# Reading a Binding Site: A Minibinder Against a NifU Family Protein

A phenylalanine sits in a loop near the end of the target chain, and much of the designed binder gathers around it. The target is a NifU family protein from a Planctomycetota bacterium, possibly one domain of it.

Target sequence: MPLLARILESARIQALLGGLIRITCIEMRIGTDSAIDPEAIASAMEERFQGDLLEKCKVEIEVVEGNQVQLKSIEGVPFQARDAI

That phenylalanine is F79. Near it lie Q80, A81, R82 and I85, while I13, L16, L17 and I21 form a greasy stretch elsewhere on the site, flanked by the charged E9 and R12. The binder is a minibinder of 92 residues.

Starting binder sequence: SDEEIIEKILKRFKQILKIIKEVYKKMSPENKKKAARSEQRIQLPADFSEELIKKLVKAFKEYGKKAGLKSVSYDPETNELVVRLSRKSYEQ

Predicted structure:
């Protein structure tokens, strides 16, 4: 799904520019007119997570009026040396 | 030992650098400029000695010569290792 790949790539770019080495939560905004089941898209996103910035990332959905399917925000963690040792 | 600690931290940094290089390739020109001026900050444990920190900075500077890092320094106000990246960091 090209839209999903673009959203995930946008999240990775945002994390890099924000100094995050892991994304722990992605929040999506899904419109009621989009014809997209929020749980289905969350599951599809989680299936695309790999051993990179998105590993074990949680997906949260905000349902809004409209036809949006967009990245709302990300949360993540910076590099802490303690975690490497 | 100090050497084992440094090796583990540097190994993790190399893994992160590999990941961010892949993200960089897909960036717009505007975002590539921001990334090339960016820095990676590594929060150090509070119990790291001054000697360990100096060794860590030295090891990162040695690696940085090969990896094209712009600079490596220690920020005592935040207790962070500060690694400044460059376009070369991402493109080699």
């Amino acid at each position: 799904m090209p839209l999903l790949a673009r959203i995930l790539e946008s999240a990775r770019i945002q994390a890099l520019l924000g100094g995050l080495i892991r994304i722990t939560c992605i929040e999506m905004r899904i419109g009621t007119d989009s014809a997209i089941d929020p749980e289905a898209i969350a599951s599809a996103m989680e299936e695309r997570f790999q051993g990179d910035l998105l590993e074990k990332c949680k997906v949260e959905i905000e349902v809004v009026e409209g036809n949006q399917v967009q990245l709302k925000s990300i949360e993540g963690v910076p590099f802490q040396a303690r975690d490497a040792i | 030992s100090d050497e084992e600690i440094i090796e583990k931290i540097l190994k993790r940094f190399k893994q992160i650098l590999k990941i961010i290089k892949e993200v960089y390739k897909k960036m717009s020109p505007e975002n590539k400029k921001k990334a090339a001026r960016s820095e990676q900050r590594i929060q150090l444990p509070a119990d790291f000695s001054e000697e360990l920190i100096k060794k860590l900075v030295k090891a990162f500077k040695e690696y940085g010569k090969k990896a094209g890092l712009k600079s490596v320094s220690y920020d005592p106000e935040t207790n962070e290792l500060v690694v400044r990246l460059s376009r070369k960091s991402y493109e080699q």

Its helix 1 runs across both regions, its first strand pairs with the target around F79, and a loop carries D47 to R82. Everything said here about structure and binding is computed from predicted structures; none of it has been measured. The starting design is the first reference, and each variant is judged against the best design so far.

## The strand beside F79

Start with I16N, Q40L and I42L together. In the reference, the binder's I16 packs against the target's I21, Q40 grazes L16, G19 and I21, and I42 covers F79 and A81. Is this binder a worse binder with these replacements than the reference is?

Yes, it is predicted to bind worse, so the reference stays. N16 still meets I21, and S28 (through its backbone) and N31 gain hydrogen bonds to the target's E9. But L40 finds no lasting contact and L42 keeps only F79. That thinner cover along the strand may be the cost, though the three replacements can't be separated.

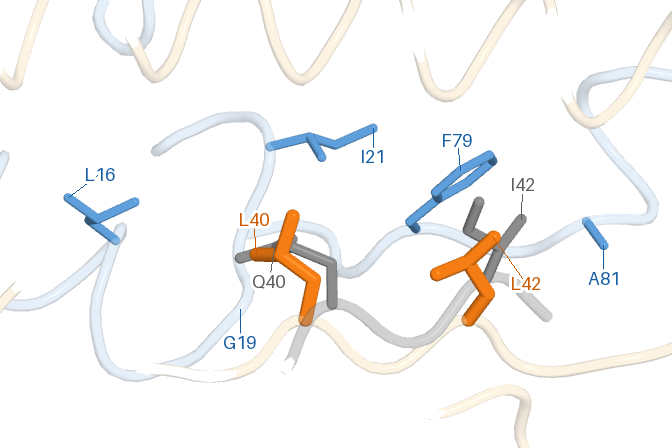
Close-up of I42L and Q40L, old side chains gray and new ones orange, with the target's L16, G19, I21, F79 and A81 in blue. These views use one predicted model apiece and draw its polar contacts as dashes; the text goes by what most predictions agree on, which may be fewer bonds.

Now try K34I, I42Q and D47Y on the same reference. K34, on helix 2, brushes L17; I42 sits on F79 and A81; D47 forms a salt bridge with R82. If these were made, would binding to the target suffer?

Yes, and by a large margin, according to the prediction. The reference is unchanged. The model no longer settles on a trustworthy way of docking, so there are no new contacts to read. One likely reason is that tyrosine has no charge with which to answer R82.

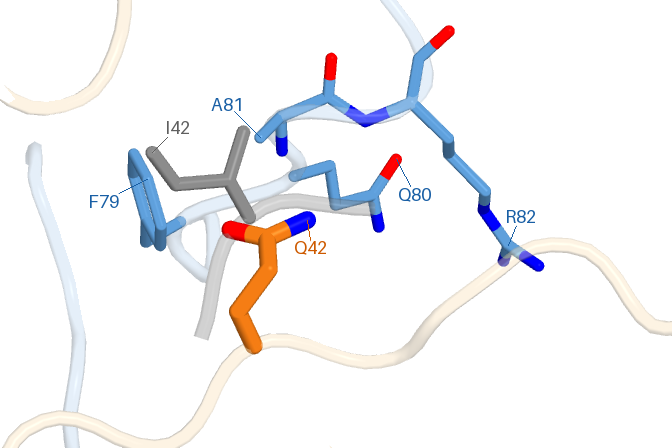
Close-up of I42Q, with the target's F79, Q80, A81 and R82.

## The middle of helix 1

Next come I20A, V23E and Q40P. I20 rests on L16, V23 on the target's R12, I13 and L16, and Q40 makes its light touches on L16, G19 and I21. Would you expect this set to loosen the binder's hold on the target?

Yes, the hold is predicted to loosen greatly, and the reference stands. Again the docking can't be placed with confidence. A plausible inference is that E23 sets a charge against the greasy I13 and L16, while A20 offers L16 less surface.

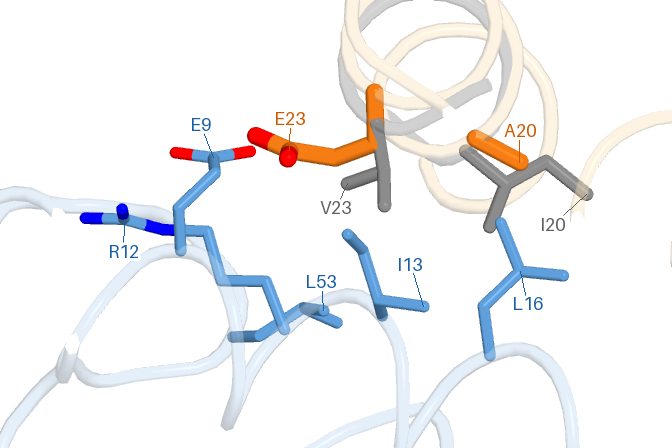
Close-up of V23E and I20A, the variant laid onto the earlier design's pose, with the target's E9, R12, I13, L16 and L53.

Consider I16Y, I20Y and N31E. I16 packs on I21, I20 on L16, and N31, on helix 2, on L17. Is this something you'd regret ordering, binding-wise?

No, the prediction is that it improves binding, and this variant becomes the new reference. Y16 reaches both I21 and F79. Y20 keeps L16 and its side chain adds a hydrogen bond to the backbone of L20. E31 moves to I13, and the binder's Y90 now packs on L16. Tyrosine's mix of greasy ring and polar hydroxyl may suit position 20, but the three replacements arrive together.

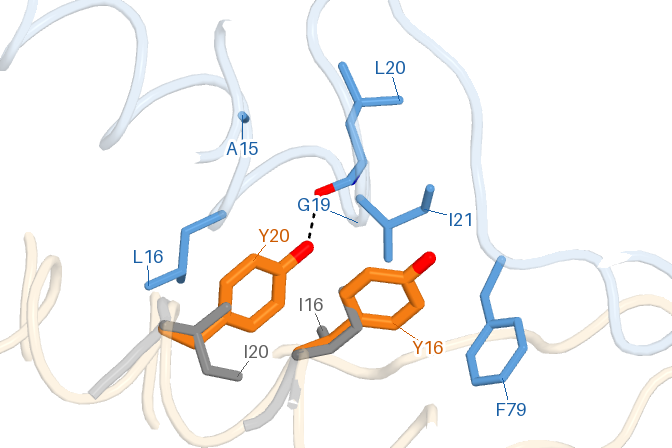
Close-up of I20Y and I16Y, with the target's A15, L16, G19, L20, I21 and F79.

## Helix 2 and the turn before it

From the new reference, take E31K, R41N and F48M. E31 packs on I13, R41 skims F79, and F48 covers I85. Would ordering this give you a better binder than you have now?

No, a worse one is predicted, and the reference is kept. K31 only grazes I13 and L17, N41 still skims F79, and M48 has no lasting contact. Losing the ring of F48 from I85 is a reasonable suspect, alongside the weaker touch at 31.

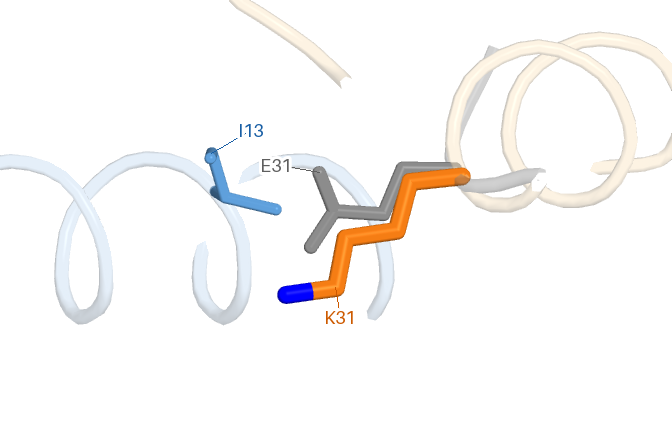
Close-up of E31K, with the target's I13.

What about Y16Q with M27L? Y16 touches I21 and F79, and M27, in the turn between helices 1 and 2, touches I13, L16 and L17. Is the binder a worse binder after this pair than the reference is?

No, it is expected to bind about the same, so the reference doesn't move. Q16 keeps I21 but gives up F79, L27 keeps only I13, and K26 lets go of E9. In return, the side chain of Q40 makes a hydrogen bond to the backbone of L16, which may offset some of the loss.

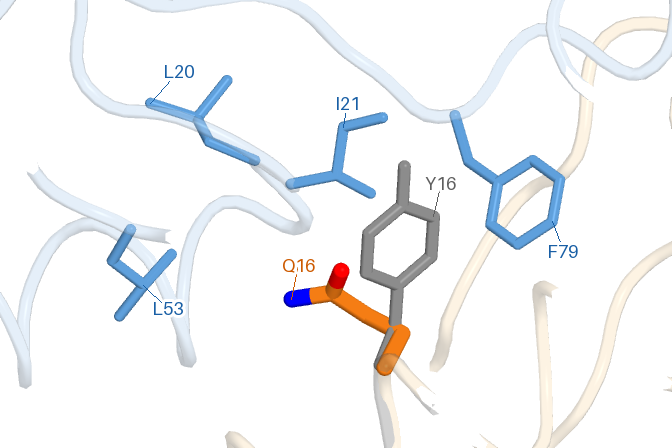
Close-up of Y16Q, with the target's L20, I21, L53 and F79.

The same two positions can change differently: Y16W and M27E, starting from the same contacts with I21 and F79 at one and I13, L16 and L17 at the other. If these were made, would binding suffer?

Yes, badly, the model predicts, and the reference holds. No reliable docking emerges. The likelier problem is E27, a negative charge in a greasy pocket, though W16 can't be cleared.

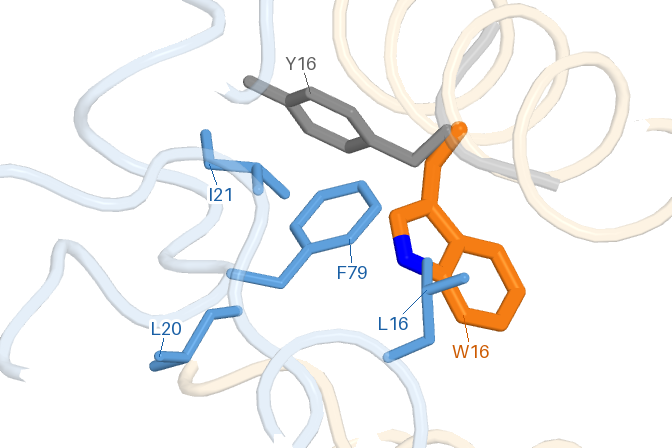
Close-up of Y16W, with the target's L16, L20, I21 and F79.

## Helix 1 from end to end

Here are Y20V, V23N and Y90M. Y20 packs on L16 and bonds to the backbone of L20, V23 covers the target's R12, I13 and L16, and Y90 adds to the cover on L16. Would you expect this to loosen the binder's hold?

Yes, by a large step in the prediction; the reference remains. V20 still packs on L16, N23 turns to R12 and L53, and M90 touches nothing steadily. K26 loses E9, while M27 and K34 lose L17. Valine has no hydroxyl to replace the hydrogen bond at L20, which probably contributes.

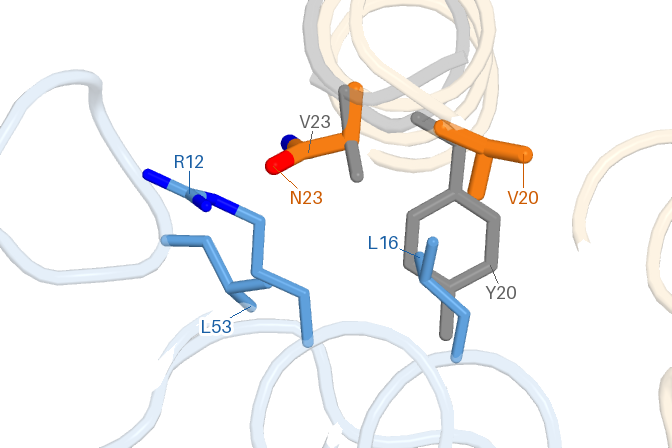
Close-up of V23N and Y20V, the old binder laid onto the new pose, with the target's R12, L16 and L53.

Move toward the start of the helix with I5L, F13Y and L44K. I5 packs on I85, F13 on F79, and L44, in the loop after the strand, lightly touches A81. Is this one you'd regret ordering, binding-wise?

Probably; binding is predicted to get much worse, and the reference stays put. The docking becomes uncertain, so the contacts can't show which replacement matters. Each looks modest, although Y13 adds a polar group and K44 a charge.

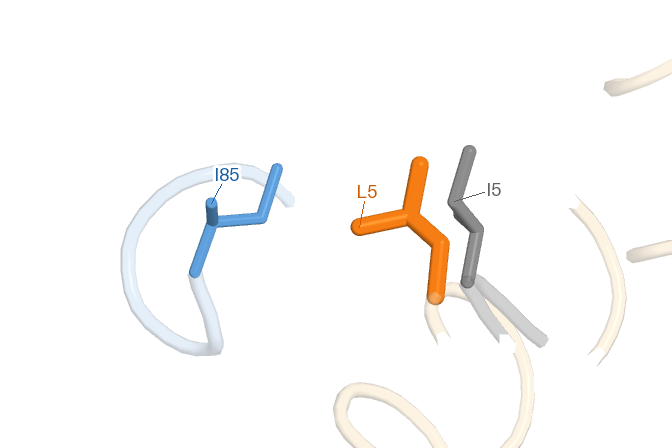
Close-up of I5L, with the target's I85.

Take F13G and K26E. F13 packs on F79, and K26 lies along E9, its opposite in charge. Would ordering this pair give you a better binder?

No, a far worse one, by the model's estimate. The reference is retained. G13 barely reaches F79. E26 sits near the like-charged E9, though it also forms a salt bridge with the target's R12. The binder's own R12 gains I21 and the side chain of Y16 bonds to the backbone of L16, but Y20 loses its bond to L20, M27 loses L17, and Q43 loses a backbone bond with F79. Glycine's missing side chain and the repulsion at E9 both fit the result.

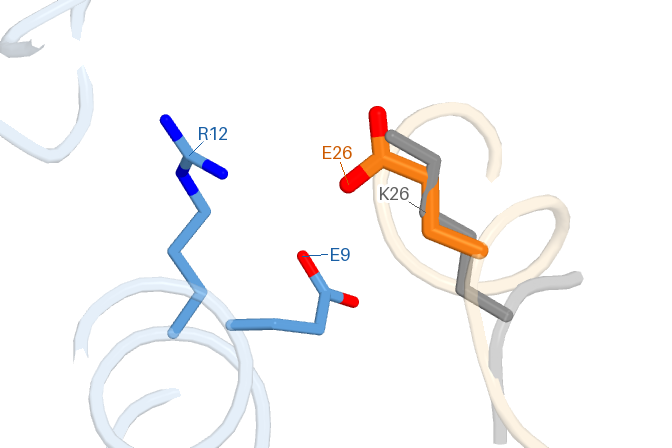
Close-up of K26E, with the target's E9 and R12.

A gentler-looking set is I9L, F13I and V23I. I9 packs on A81 and I85, F13 on F79, and V23 on the target's R12, I13 and L16. Is the binder a worse binder after these than the reference is?

Yes, much worse, in the prediction, and the reference carries on. All three new side chains keep the old contacts, and Y16 even adds L16. Elsewhere, Y20 loses its hydrogen bond to L20, and M27 loses L16 and L17. Those losses may matter, but the contacts don't fully explain so large a drop.

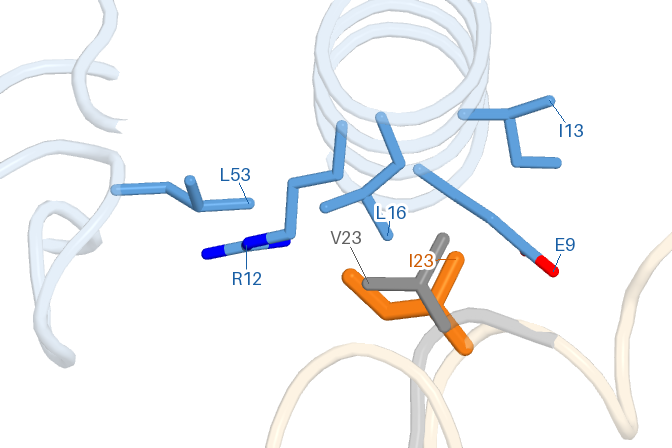
Close-up of V23I, with the target's E9, R12, I13, L16 and L53.

## The helix ends and the strand's edge

Now K8E and E31Y. K8, on helix 1, packs on I85, and E31 packs on I13. If these were made, would binding suffer?

Yes, severely, as modelled, and the reference is unaltered. E8 shifts from I85 to A84. Y31 covers E9 as well as I13, and the binder's R12 side chain gains a hydrogen bond to the backbone of D83. With contacts gained as well as lost, the size of the drop is mostly unexplained; the loss of I85 may be part of it.

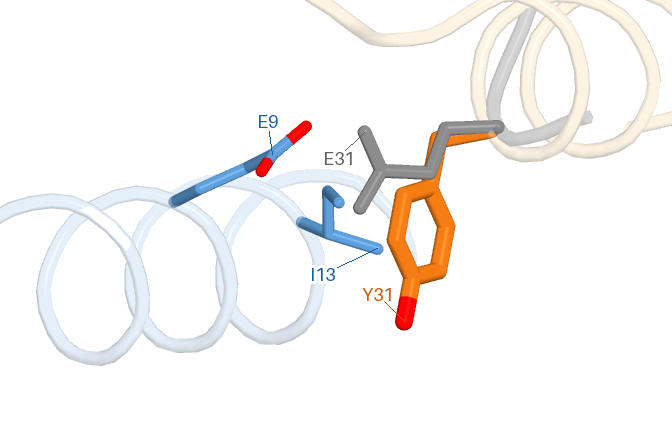
Close-up of E31Y, the old binder laid onto the new pose, with the target's E9 and I13.

Try I5M and Q43S. I5 packs on I85; Q43 pairs backbone to backbone with F79 and A81 and rests on Q80. Would you expect this to loosen the hold?

No, the hold is predicted to be essentially unchanged, so the reference stays. M5 still covers I85, and S43 keeps both the pairing and Q80. Backbone bonds don't depend directly on the side chain, which may be why serine is tolerated.

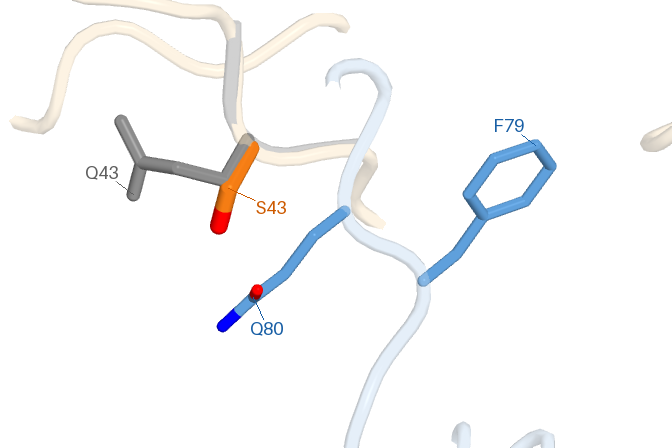
Close-up of Q43S, with the target's F79 and Q80.

Go further with Q43G and P45Q. Q43 has the same pairing and its contact with Q80, and P45 packs on R82. Is this something you'd regret ordering?

Not really; predicted binding is about the same, and the reference is kept. G43 gives up Q80 but holds the backbone pairing, and Q45 stays on R82. The binder's R12 side chain bonds to the backbone of D83, and F48 adds A81. The surviving pairing probably helps here too.

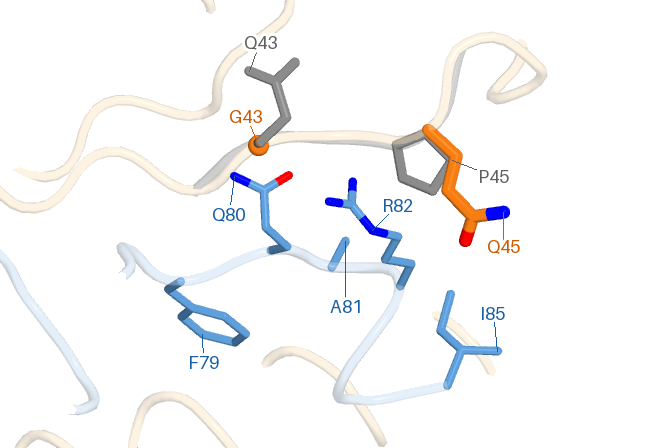
Close-up of Q43G and P45Q, with the target's F79, Q80, A81, R82 and I85.

## Around L16, L20 and I21

Consider I5F and Y20D. I5 packs on I85, while Y20 packs on L16 and bonds to the backbone of L20. Would ordering this give you a better binder than you have now?

No, a far worse one is predicted, and the reference survives. There is no dependable docking to inspect. D20 would bring a negative charge to greasy L16, a likely source of trouble, though F5 changes alongside it.

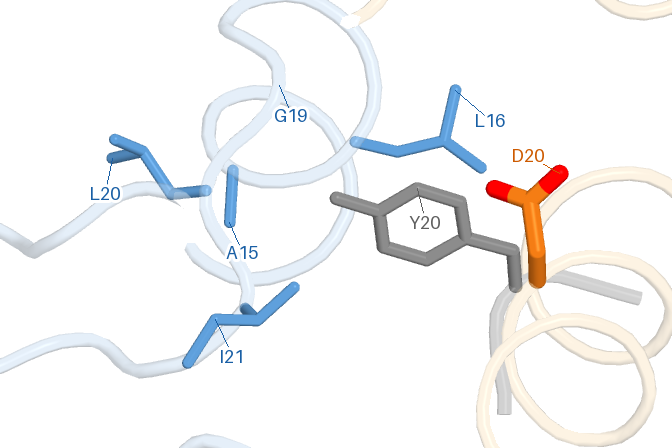
Close-up of Y20D, the variant laid onto the earlier design's pose, with the target's A15, L16, G19, L20 and I21.

Finally, Y16I and K33E. Y16 packs on I21 and F79; K33, on helix 2, has no steady contact with the target. The first replacement restores the starting residue. Is this binder a worse binder than the reference is?

No, it is predicted to bind better, and it becomes the new reference. I16 keeps I21 and lets go of F79, E33 still touches nothing steadily, and the side chain of Q40 gains a hydrogen bond to the backbone of G19. That bond may help, but the contacts don't settle which replacement deserves the credit.

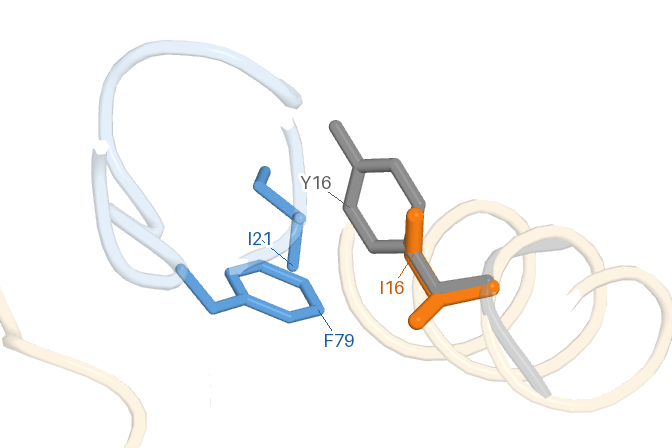
Close-up of Y16I, with the target's I21 and F79.

This last variant is the best design overall, predicted to bind far better than the start. It differs from the start by I20Y, N31E and K33E.

Final binder sequence: SDEEIIEKILKRFKQILKIYKEVYKKMSPEEKEKAARSEQRIQLPADFSEELIKKLVKAFKEYGKKAGLKSVSYDPETNELVVRLSRKSYEQ

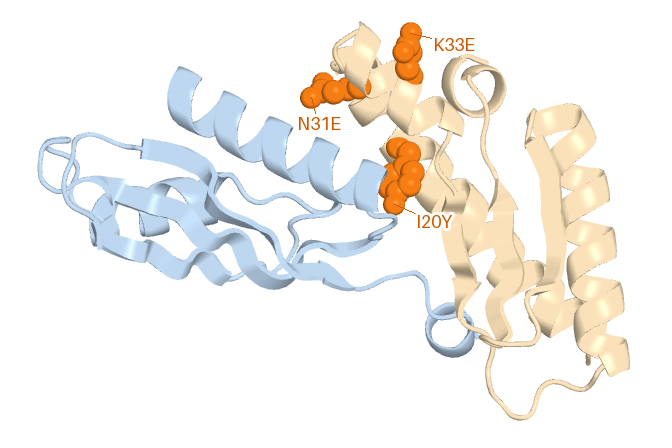
The whole final complex, target pale blue and binder pale orange, with side chains that differ from the start as orange spheres.

## What this target wants from a binder

The predictions favor a greasy helix 1 with a few well-placed polar groups. Position 20 looks best as tyrosine, which covers L16 and bonds to the backbone of L20; alanine, valine and aspartate all appear in variants that fall far. Position 23 favors valine against I13 and L16, and position 13 favors phenylalanine against F79. Even close relatives there belong to losing sets, though never tested alone. Position 16 is more forgiving: isoleucine, tyrosine and glutamine all appear in designs that hold up.

In the strand, I42 is worth keeping over F79 and A81. At 43 the backbone pairing seems to matter more than the side chain, and 45 accepts glutamine. Position 27 wants a greasy residue: leucine is tolerated, while glutamate appears in a large loss. F48 over I85 also looks worth keeping.

Charges should answer the target's own: D47 facing R82, and K26 facing E9. What to avoid, on these predictions, is a charge pressed into the greasy stretch around L16, or a negative one set beside E9. Since every variant combines replacements, these are leanings rather than rules.